Student: The target is ERI1 exoribonuclease family member 2: MATKRLARQLGLIRRKSIAPANGNLGRSKSKQLFDYLIVIDFESTCWNDGKHHHSQEIIEFPAVLLNTSTGQIDSEFQAYVQPQEHPILSEFCMELTGIKQAQVDEGVPLKICLSQFCKWIHKIQQQKNIIFATGISEPSASEVKLCAFVTWSAFL

The starting minibinder is: DISSGFPFLILLTFDKDGNLVLELSVSNPEEMTEEEREKAMKQFRLHLKVAKEFAKERGIKLKVIKR

Predicted structure:
């Protein structure tokens, strides 16, 4: 699962940017904008012909709640999603993603998956006192925990 | 700066008016490999699809920013 690996890498980078304990501890902490990150790296239908990039459909919806101060994954969400336009996975897709036809066949439509994801979001918001970032605003000095959704790629 | 250690970052936030904002930031586009570029565009398209569904269900506007 790439999503957990990416979240762990992000957590490690954030911890390494924190000043040593015997140094100026407050300096590093003042540069962390988000207390939590929801890390999502979707998997989708794919083909090796290069012409299907506009027709890609989500087949796995993985999300983790990363605590930026500890580098730990505090919660996880995962669902397989049934693609509607191209319900039969190519052999290329199954090999690349490791997702089997049976898993998508038992998956839910994206709309249902989004409803399940929103329930998970509401649960963690209550448990962690999270609000999501307000864009350009930076009111980071409060009891509430600031969160954003992210994804990225690290191939090393 | 979240993006400083990564080739790209996709960020989904709300602005002060409650609009959903999807942003793609590329740290160093000149050093981005073809594989990294394909991954970034794939993830951006998928996040955009999800953001559109979410915004539609919530009755809110979606803004898209590249860079």
């Amino acid at each position: 699962m790439a999503t957990k690996r990416l979240a762990r890498q992000l957590g490690l980078i954030r911890r390494k940017s924190i000043a040593p304990a015997n140094g100026n501890l407050g300096r590093s902490k003042s540069k962390q904008l988000f207390d939590y990150l929801i890390v999502i790296d979707f998997e989708s239908t794919c083909w090796n012909d290069g012409k299907h990039h506009h027709s890609q459909e989500i087949i796995e919806f993985p999300a983790v709640l990363l605590n930026t101060s500890t580098g730990q994954i505090d919660s996880e969400f995962q669902a397989y999603v049934q693609p509607q336009e191209h319900p039969i996975l190519s052999e290329f897709c199954m090999e690349l993603t490791g997702i089997k036809q049976a898993q998508v066949d038992e998956g839910v439509p994206l709309k249902i998956c989004l409803s399940q994801f929103c329930k998970w979001i509401h649960k963690i918001q209550q448990q962690k006192n999270i609000i999501f970032a307000t864009g350009i605003s930076e009111p980071s000095a409060s009891e509430v925990k600031l969160c954003a959704f992210v994804t990225w790629s690290a191939f090393l | 700066d979240i993006s400083s250690g990564f080739p790209f970052l996709i960020l989904l936030t709300f602005d002060k008016d409650g609009n959903l904002v999807l942003e793609l930031s590329v740290s160093n586009p000149e050093e981005m490999t073809e594989e990294e570029r394909e991954k970034a565009m794939k993830q951006f398209r998928l996040h955009l699809k999800v953001a559109k569904e979410f915004a539609k269900e919530r009755g809110i506007k979606l803004k898209v920013i590249k860079r």

Tutor: All structures and binding outcomes here are computed, and none has experimental support.

Student: Binder Q43, in the first helix, hydrogen-bonds to target D41 and the backbone of target F42. Would one anticipate Q43H binding less well than the starting template?

Tutor: Yes, far weaker binding is predicted. No reliable pose emerges, but a rigid ring may be unable to reproduce glutamine's hydrogen bonds.

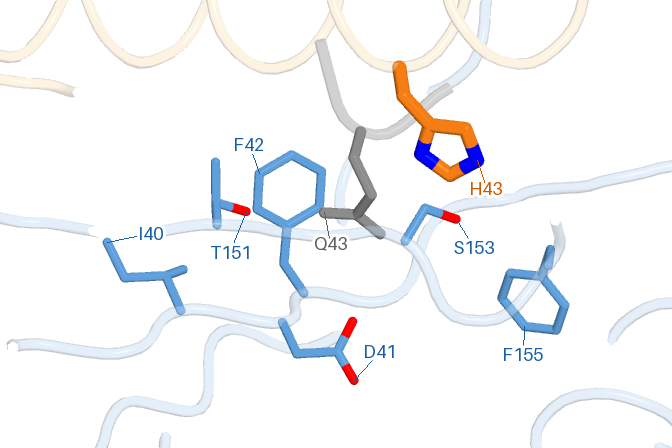
Q43H, with the old side chain gray, the new one orange, and target residues including D41 and F42 blue. The close-ups each come from a single predicted structure, whose polar contacts are dashed; only those that persist from model to model count as bonds in the text.

Student: In the binder's first strand, F8 rests on target W152 and S153, and T13 on target A133. Is my colleague right that F8Q/T13F binds more poorly?

Tutor: Yes, much more poorly in the prediction, which finds no dependable placement. Either the lost ring at 8 or the added bulk at 13 could be responsible.

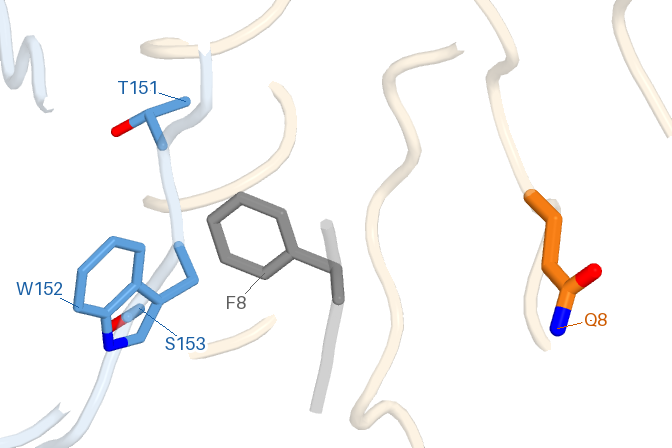
F8Q overlaid on the earlier pose, beside target T151, W152 and S153.

Student: F8W/Q43F replaces the binder's ring against target W152 and its amide bonded to target D41. Where does it stand?

Tutor: Far behind the template, as modelled, with its position uncertain. Phenylalanine cannot make glutamine's hydrogen bonds, a plausible cause, though both substitutions arrive together.

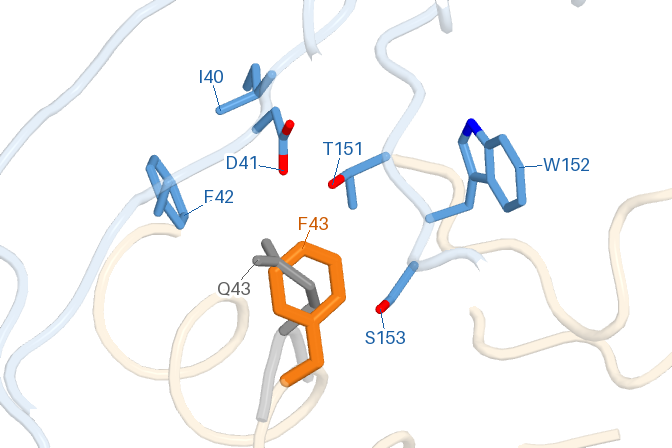
Q43F near target D41, F42 and T151.

Student: The binder's helical H47 lies against target I40, F42 and T151. How would you rate H47W?

Tutor: Strongly beneficial, by prediction, and it becomes the template. Tryptophan keeps those neighbours and also reaches target F149 and V150. Its larger ring probably fills this mostly hydrophobic strand surface better, outweighing a lost salt bridge between binder K39 and target D41.

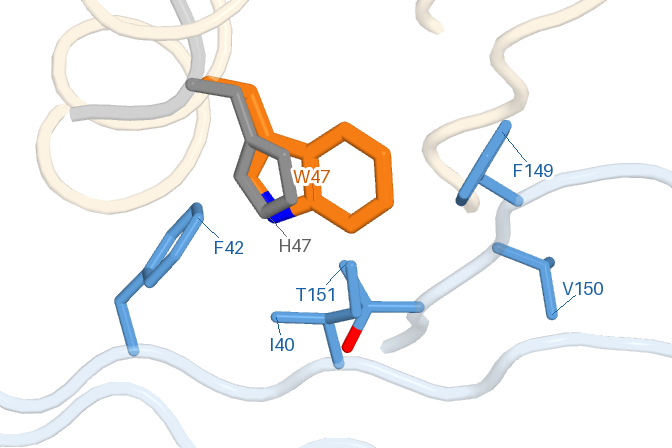
H47W among target I40, F42, F149, V150 and T151.

Student: Binder loop residue I2 has no lasting partner. Will I2L engage the target more strongly?

Tutor: No, about as strongly in the model, so the template stays. Leucine only grazes target S17 and I18, probably burying little surface.

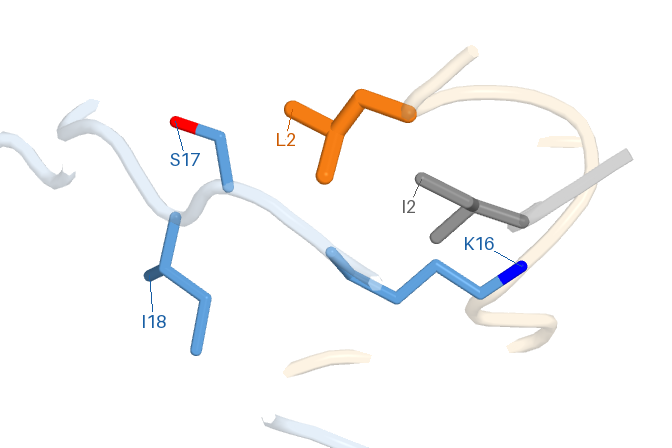
I2L near target S17 and I18, with the old binder overlaid on the new pose.

Student: In that loop, binder F6 touches target L12 and W152. True or false: F6Q would favor binding.

Tutor: False; predicted binding is essentially unaffected, and F6 stays. Glutamine still meets target W152, which binder I2 now touches too, so a ring seems dispensable here.

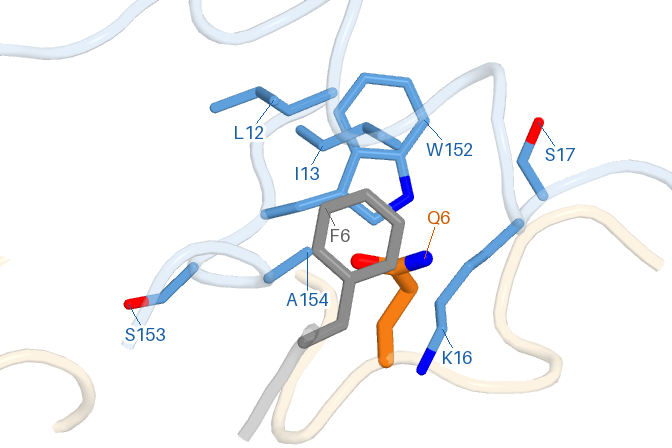
F6Q beside target L12, I13 and W152.

Student: Binder strand residue L11 only brushes the target, around A148 to V150 and I18 to P20. My colleague expects L11M to bind more poorly. Do you agree?

Tutor: No, computed binding is comparable, and L11 remains. Flexible methionine settles against target F34 and V150, apparently for little gain.

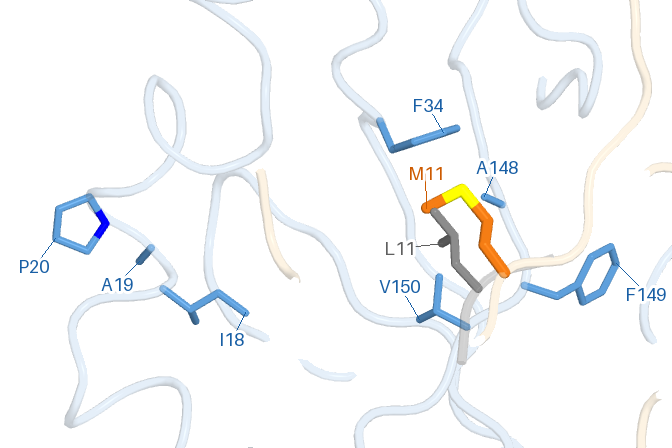
L11M near target F34, A148 and V150.

Student: Binder F8 contacts target W152 and S153, while binder L9 contacts target I18, V150 and W152. Where does F8W/L9M stand?

Tutor: Ahead in the prediction, so both join W47 in the template. Binder W8 keeps the same partners, including a backbone hydrogen bond to target S153, and M9 keeps target V150 and W152. The contacts don't explain the gain, and neither substitution can take the credit alone.

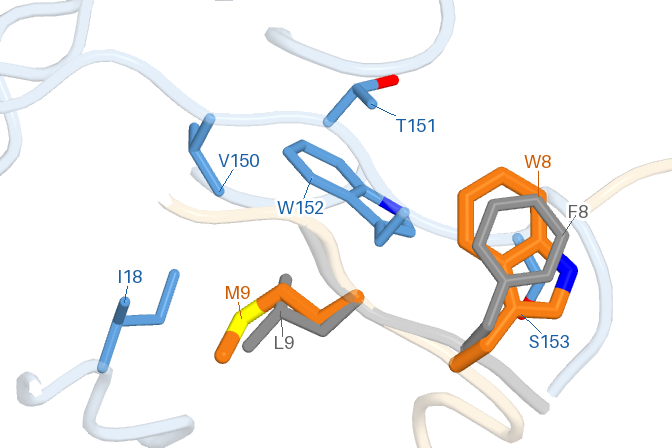
F8W/L9M beside target I18, V150, W152 and S153.

Student: The binder's helical E53 touches target L114 and forms a salt bridge with target K111, while binder I2 remains unengaged. How do you rate I2L/E53L?

Tutor: Most likely neutral, as modelled, and it isn't adopted. Binder L2 merely skims the target, while L53 lies against target L110, K111 and L114. Hydrophobic contact may compensate for the lost charge pair.

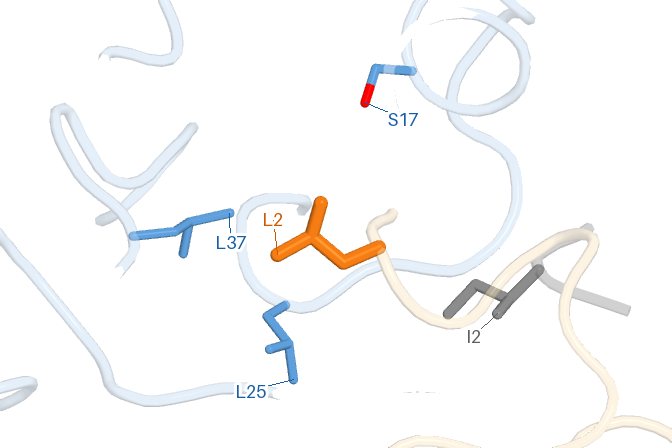
I2L near target S17 and L25, with the old binder overlaid on the new pose.

Student: Binder F6 now rests on target L10, I13 and W152, and the binder's helical K42 on target Q56. Will F6H/K42N bind more strongly?

Tutor: No, similar strength is expected, and the template holds. Histidine retains only target W152, and asparagine hardly reaches target Q56, suggesting that the lost contacts matter little.

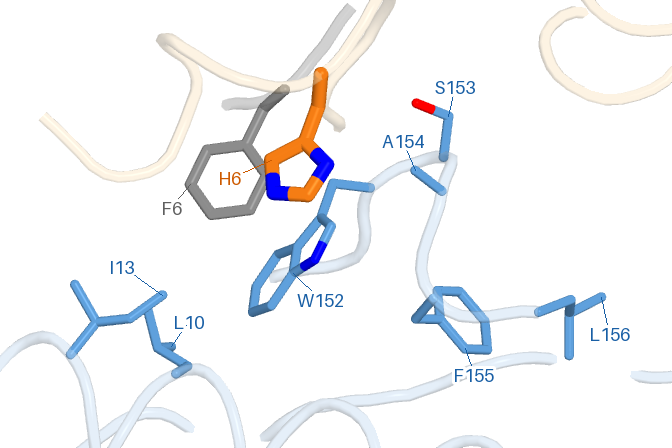
F6H beside target L10, I13 and W152.

Student: The binder's helical L46 nestles against target F42, S44 and I58. True or false: L46D would favor binding.

Tutor: False; computed binding is about the same, so L46 stays. Aspartate still touches target F42 and I58 and hydrogen-bonds to target S44 and Q56. Those bonds may repay the cost of putting a charge in this partly polar spot.

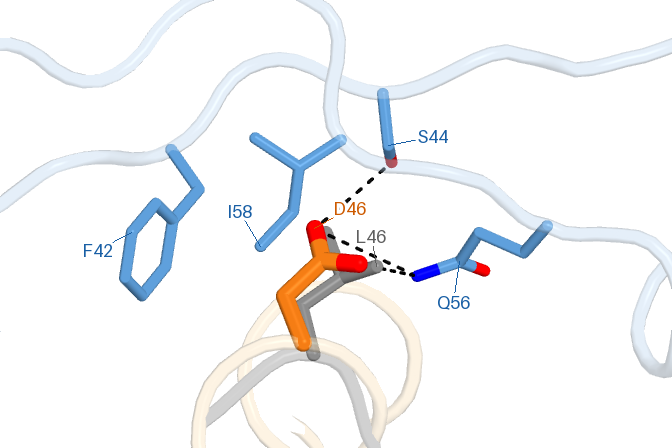
L46D among target F42, S44, Q56 and I58.

Student: In the current template, binder L11 leans on target V150. Does L11M bind more poorly here, as my colleague suspects?

Tutor: No, the prediction is again comparable, and leucine is kept. Methionine adds target F34 and A148, but binder M9 loses target V150, perhaps an even exchange.

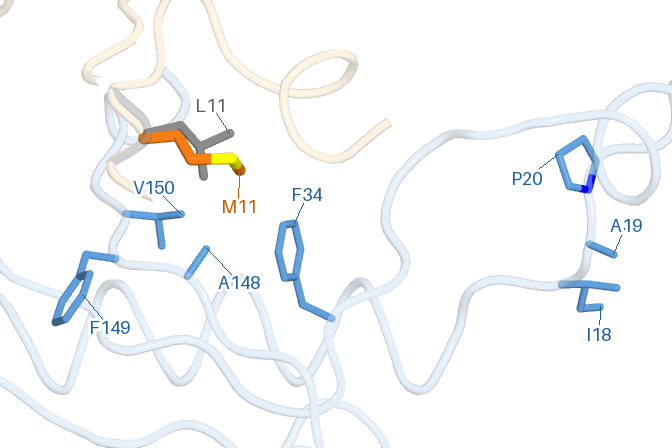
L11M beside target F34, A148 and V150.

Student: Binder W8 lies along target W152 and S153, and binder Q43 still bonds to target D41 and F42. Where does W8I/Q43Y stand?

Tutor: Far behind the template, by prediction, with no trustworthy pose. As before, a ring at 43 may disrupt the hydrogen bonds, though the smaller side chain at 8 could contribute.

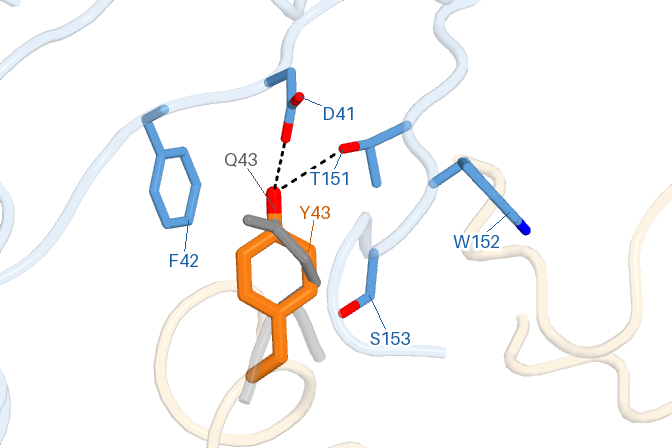
Q43Y near target D41, F42 and T151.

Student: In the binder's loop, G5 grazes target F155, and F6 meets target L10, I13 and W152. How would you rate G5D/F6M?

Tutor: Probably neutral in the model, leaving the template unchanged. Aspartate likewise only grazes target F155, while methionine keeps target I13 and W152, apparently an adequate hydrophobic replacement.

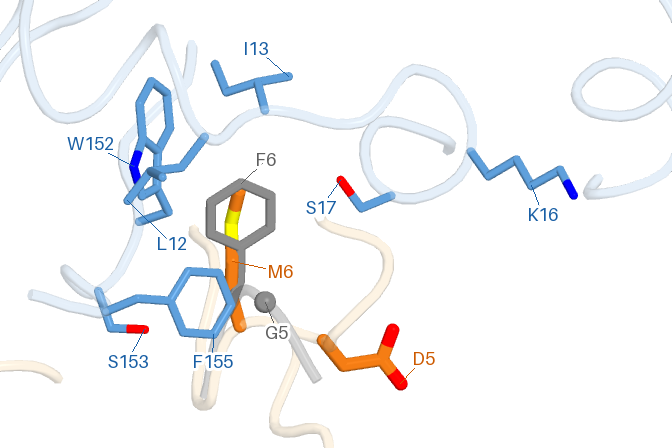
G5D/F6M near target I13, W152 and F155.

Student: Binder loop residue S4 has no stable contact, and the binder's helical K49 just skims target Q56, E57 and L110. Will S4D/K49Q strengthen binding?

Tutor: No, predicted strength is about equal, so neither is retained. Aspartate stays unengaged and glutamine rests on target L110. Both positions seem peripheral.

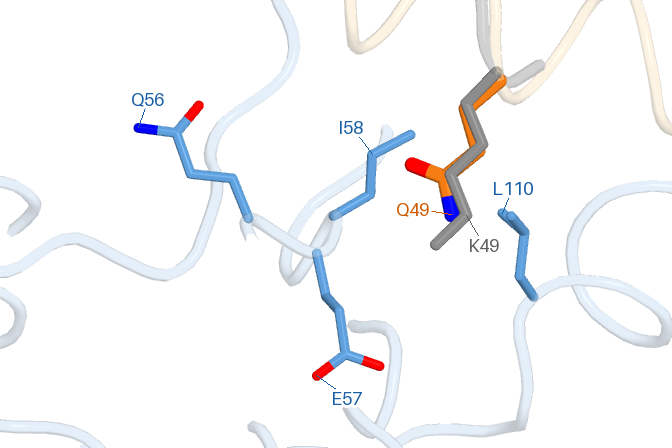
K49Q near target Q56, E57 and L110.

Student: E23, in the binder's second strand, makes no persistent target contact. True or false: E23P would favor binding.

Tutor: False; it is predicted to disfavor binding severely, and no convincing complex forms. Proline lacks a backbone amide hydrogen and restricts the chain, so it may disrupt the binder's own sheet.

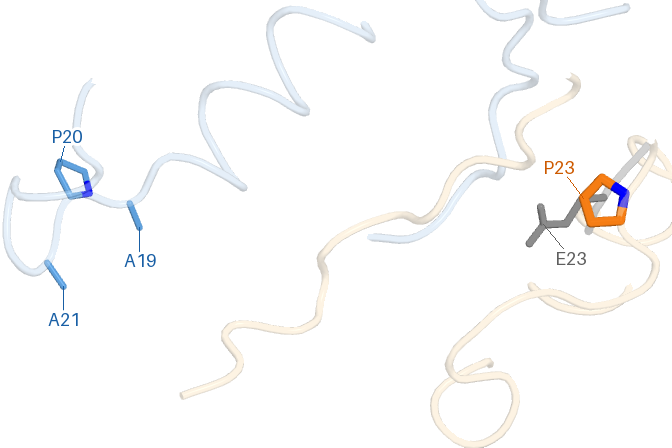
E23P near target A19, P20 and A21.

Student: Binder L12 pairs its backbone with target F149, and binder W47 covers target I40, F42 and F149 to T151. My colleague thinks L12W/W47Y binds more poorly. Is that so?

Tutor: Yes, far more poorly as computed, and the pose shifts. Tyrosine hydrogen-bonds to the backbone of target F42 but gives up target I40, F149 and V150, which binder W12 now touches. Binder W8 also loses target W152. The smaller ring at 47, the bulk at 12, or both may unsettle the fit.

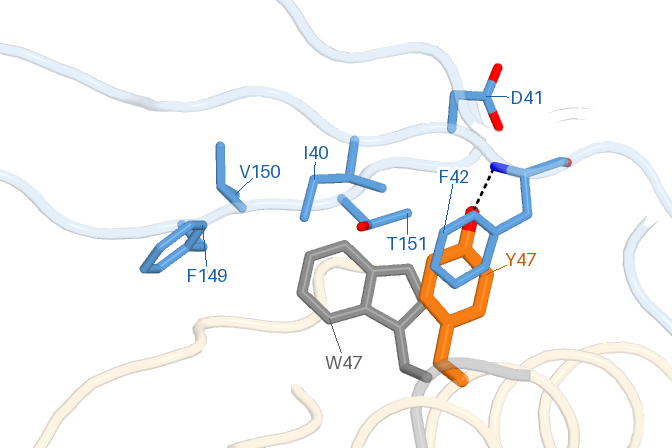
W47Y among target I40, F42, F149 and T151.

Student: Binder L46 sits between target F42, S44 and I58. Where does L46F stand?

Tutor: Far behind the template in the prediction, without a credible pose. Since leucine and aspartate are both accommodated, the ring is probably too bulky.

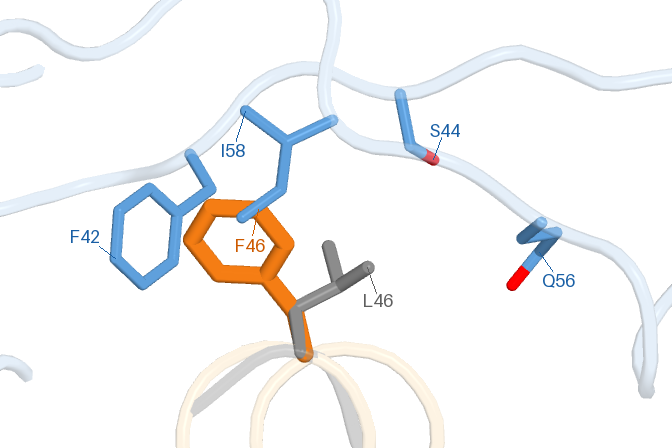
L46F overlaid on the earlier pose, beside target F42, S44 and I58.

Student: Which design comes out best overall?

Tutor: The one carrying F8W/L9M/H47W, predicted to bind far better than the start, with a confidently modelled interface: DISSGFPWMILLTFDKDGNLVLELSVSNPEEMTEEEREKAMKQFRLWLKVAKEFAKERGIKLKVIKR

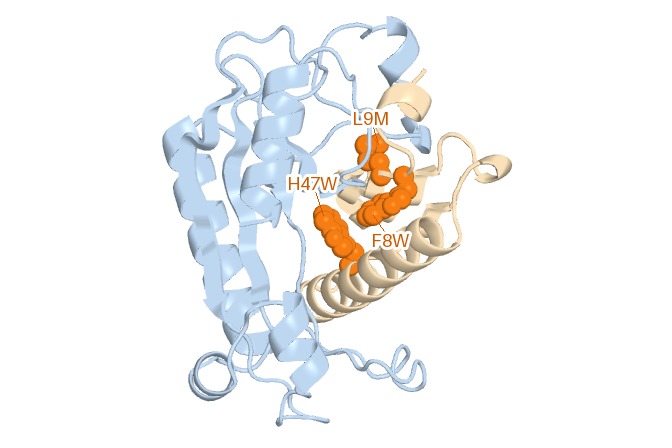
The final complex, with the target pale blue, the binder pale orange, and side chains changed from the start as orange spheres.

Student: What does this target want from a binder?

Tutor: The predictions favor a binder strand whose residues 8, 10 and 12 pair backbones with target S153, T151 and F149, with W8 and M9 preferred as a pair. On the binder's helix, they favor tryptophan at 47, spanning the hydrophobic surface around target I40, F42 and F149. They also favor glutamine at 43, hydrogen-bonding to target D41 and F42, and a modest side chain such as leucine or aspartate at 46.

Binder positions 2, 4 to 6, 11, 42, 49 and 53 accept the substitutions tried without clear predicted gain. The predictions argue against rings at 43 or 46, proline at 23 in the second strand, and the combinations F8Q/T13F and L12W/W47Y.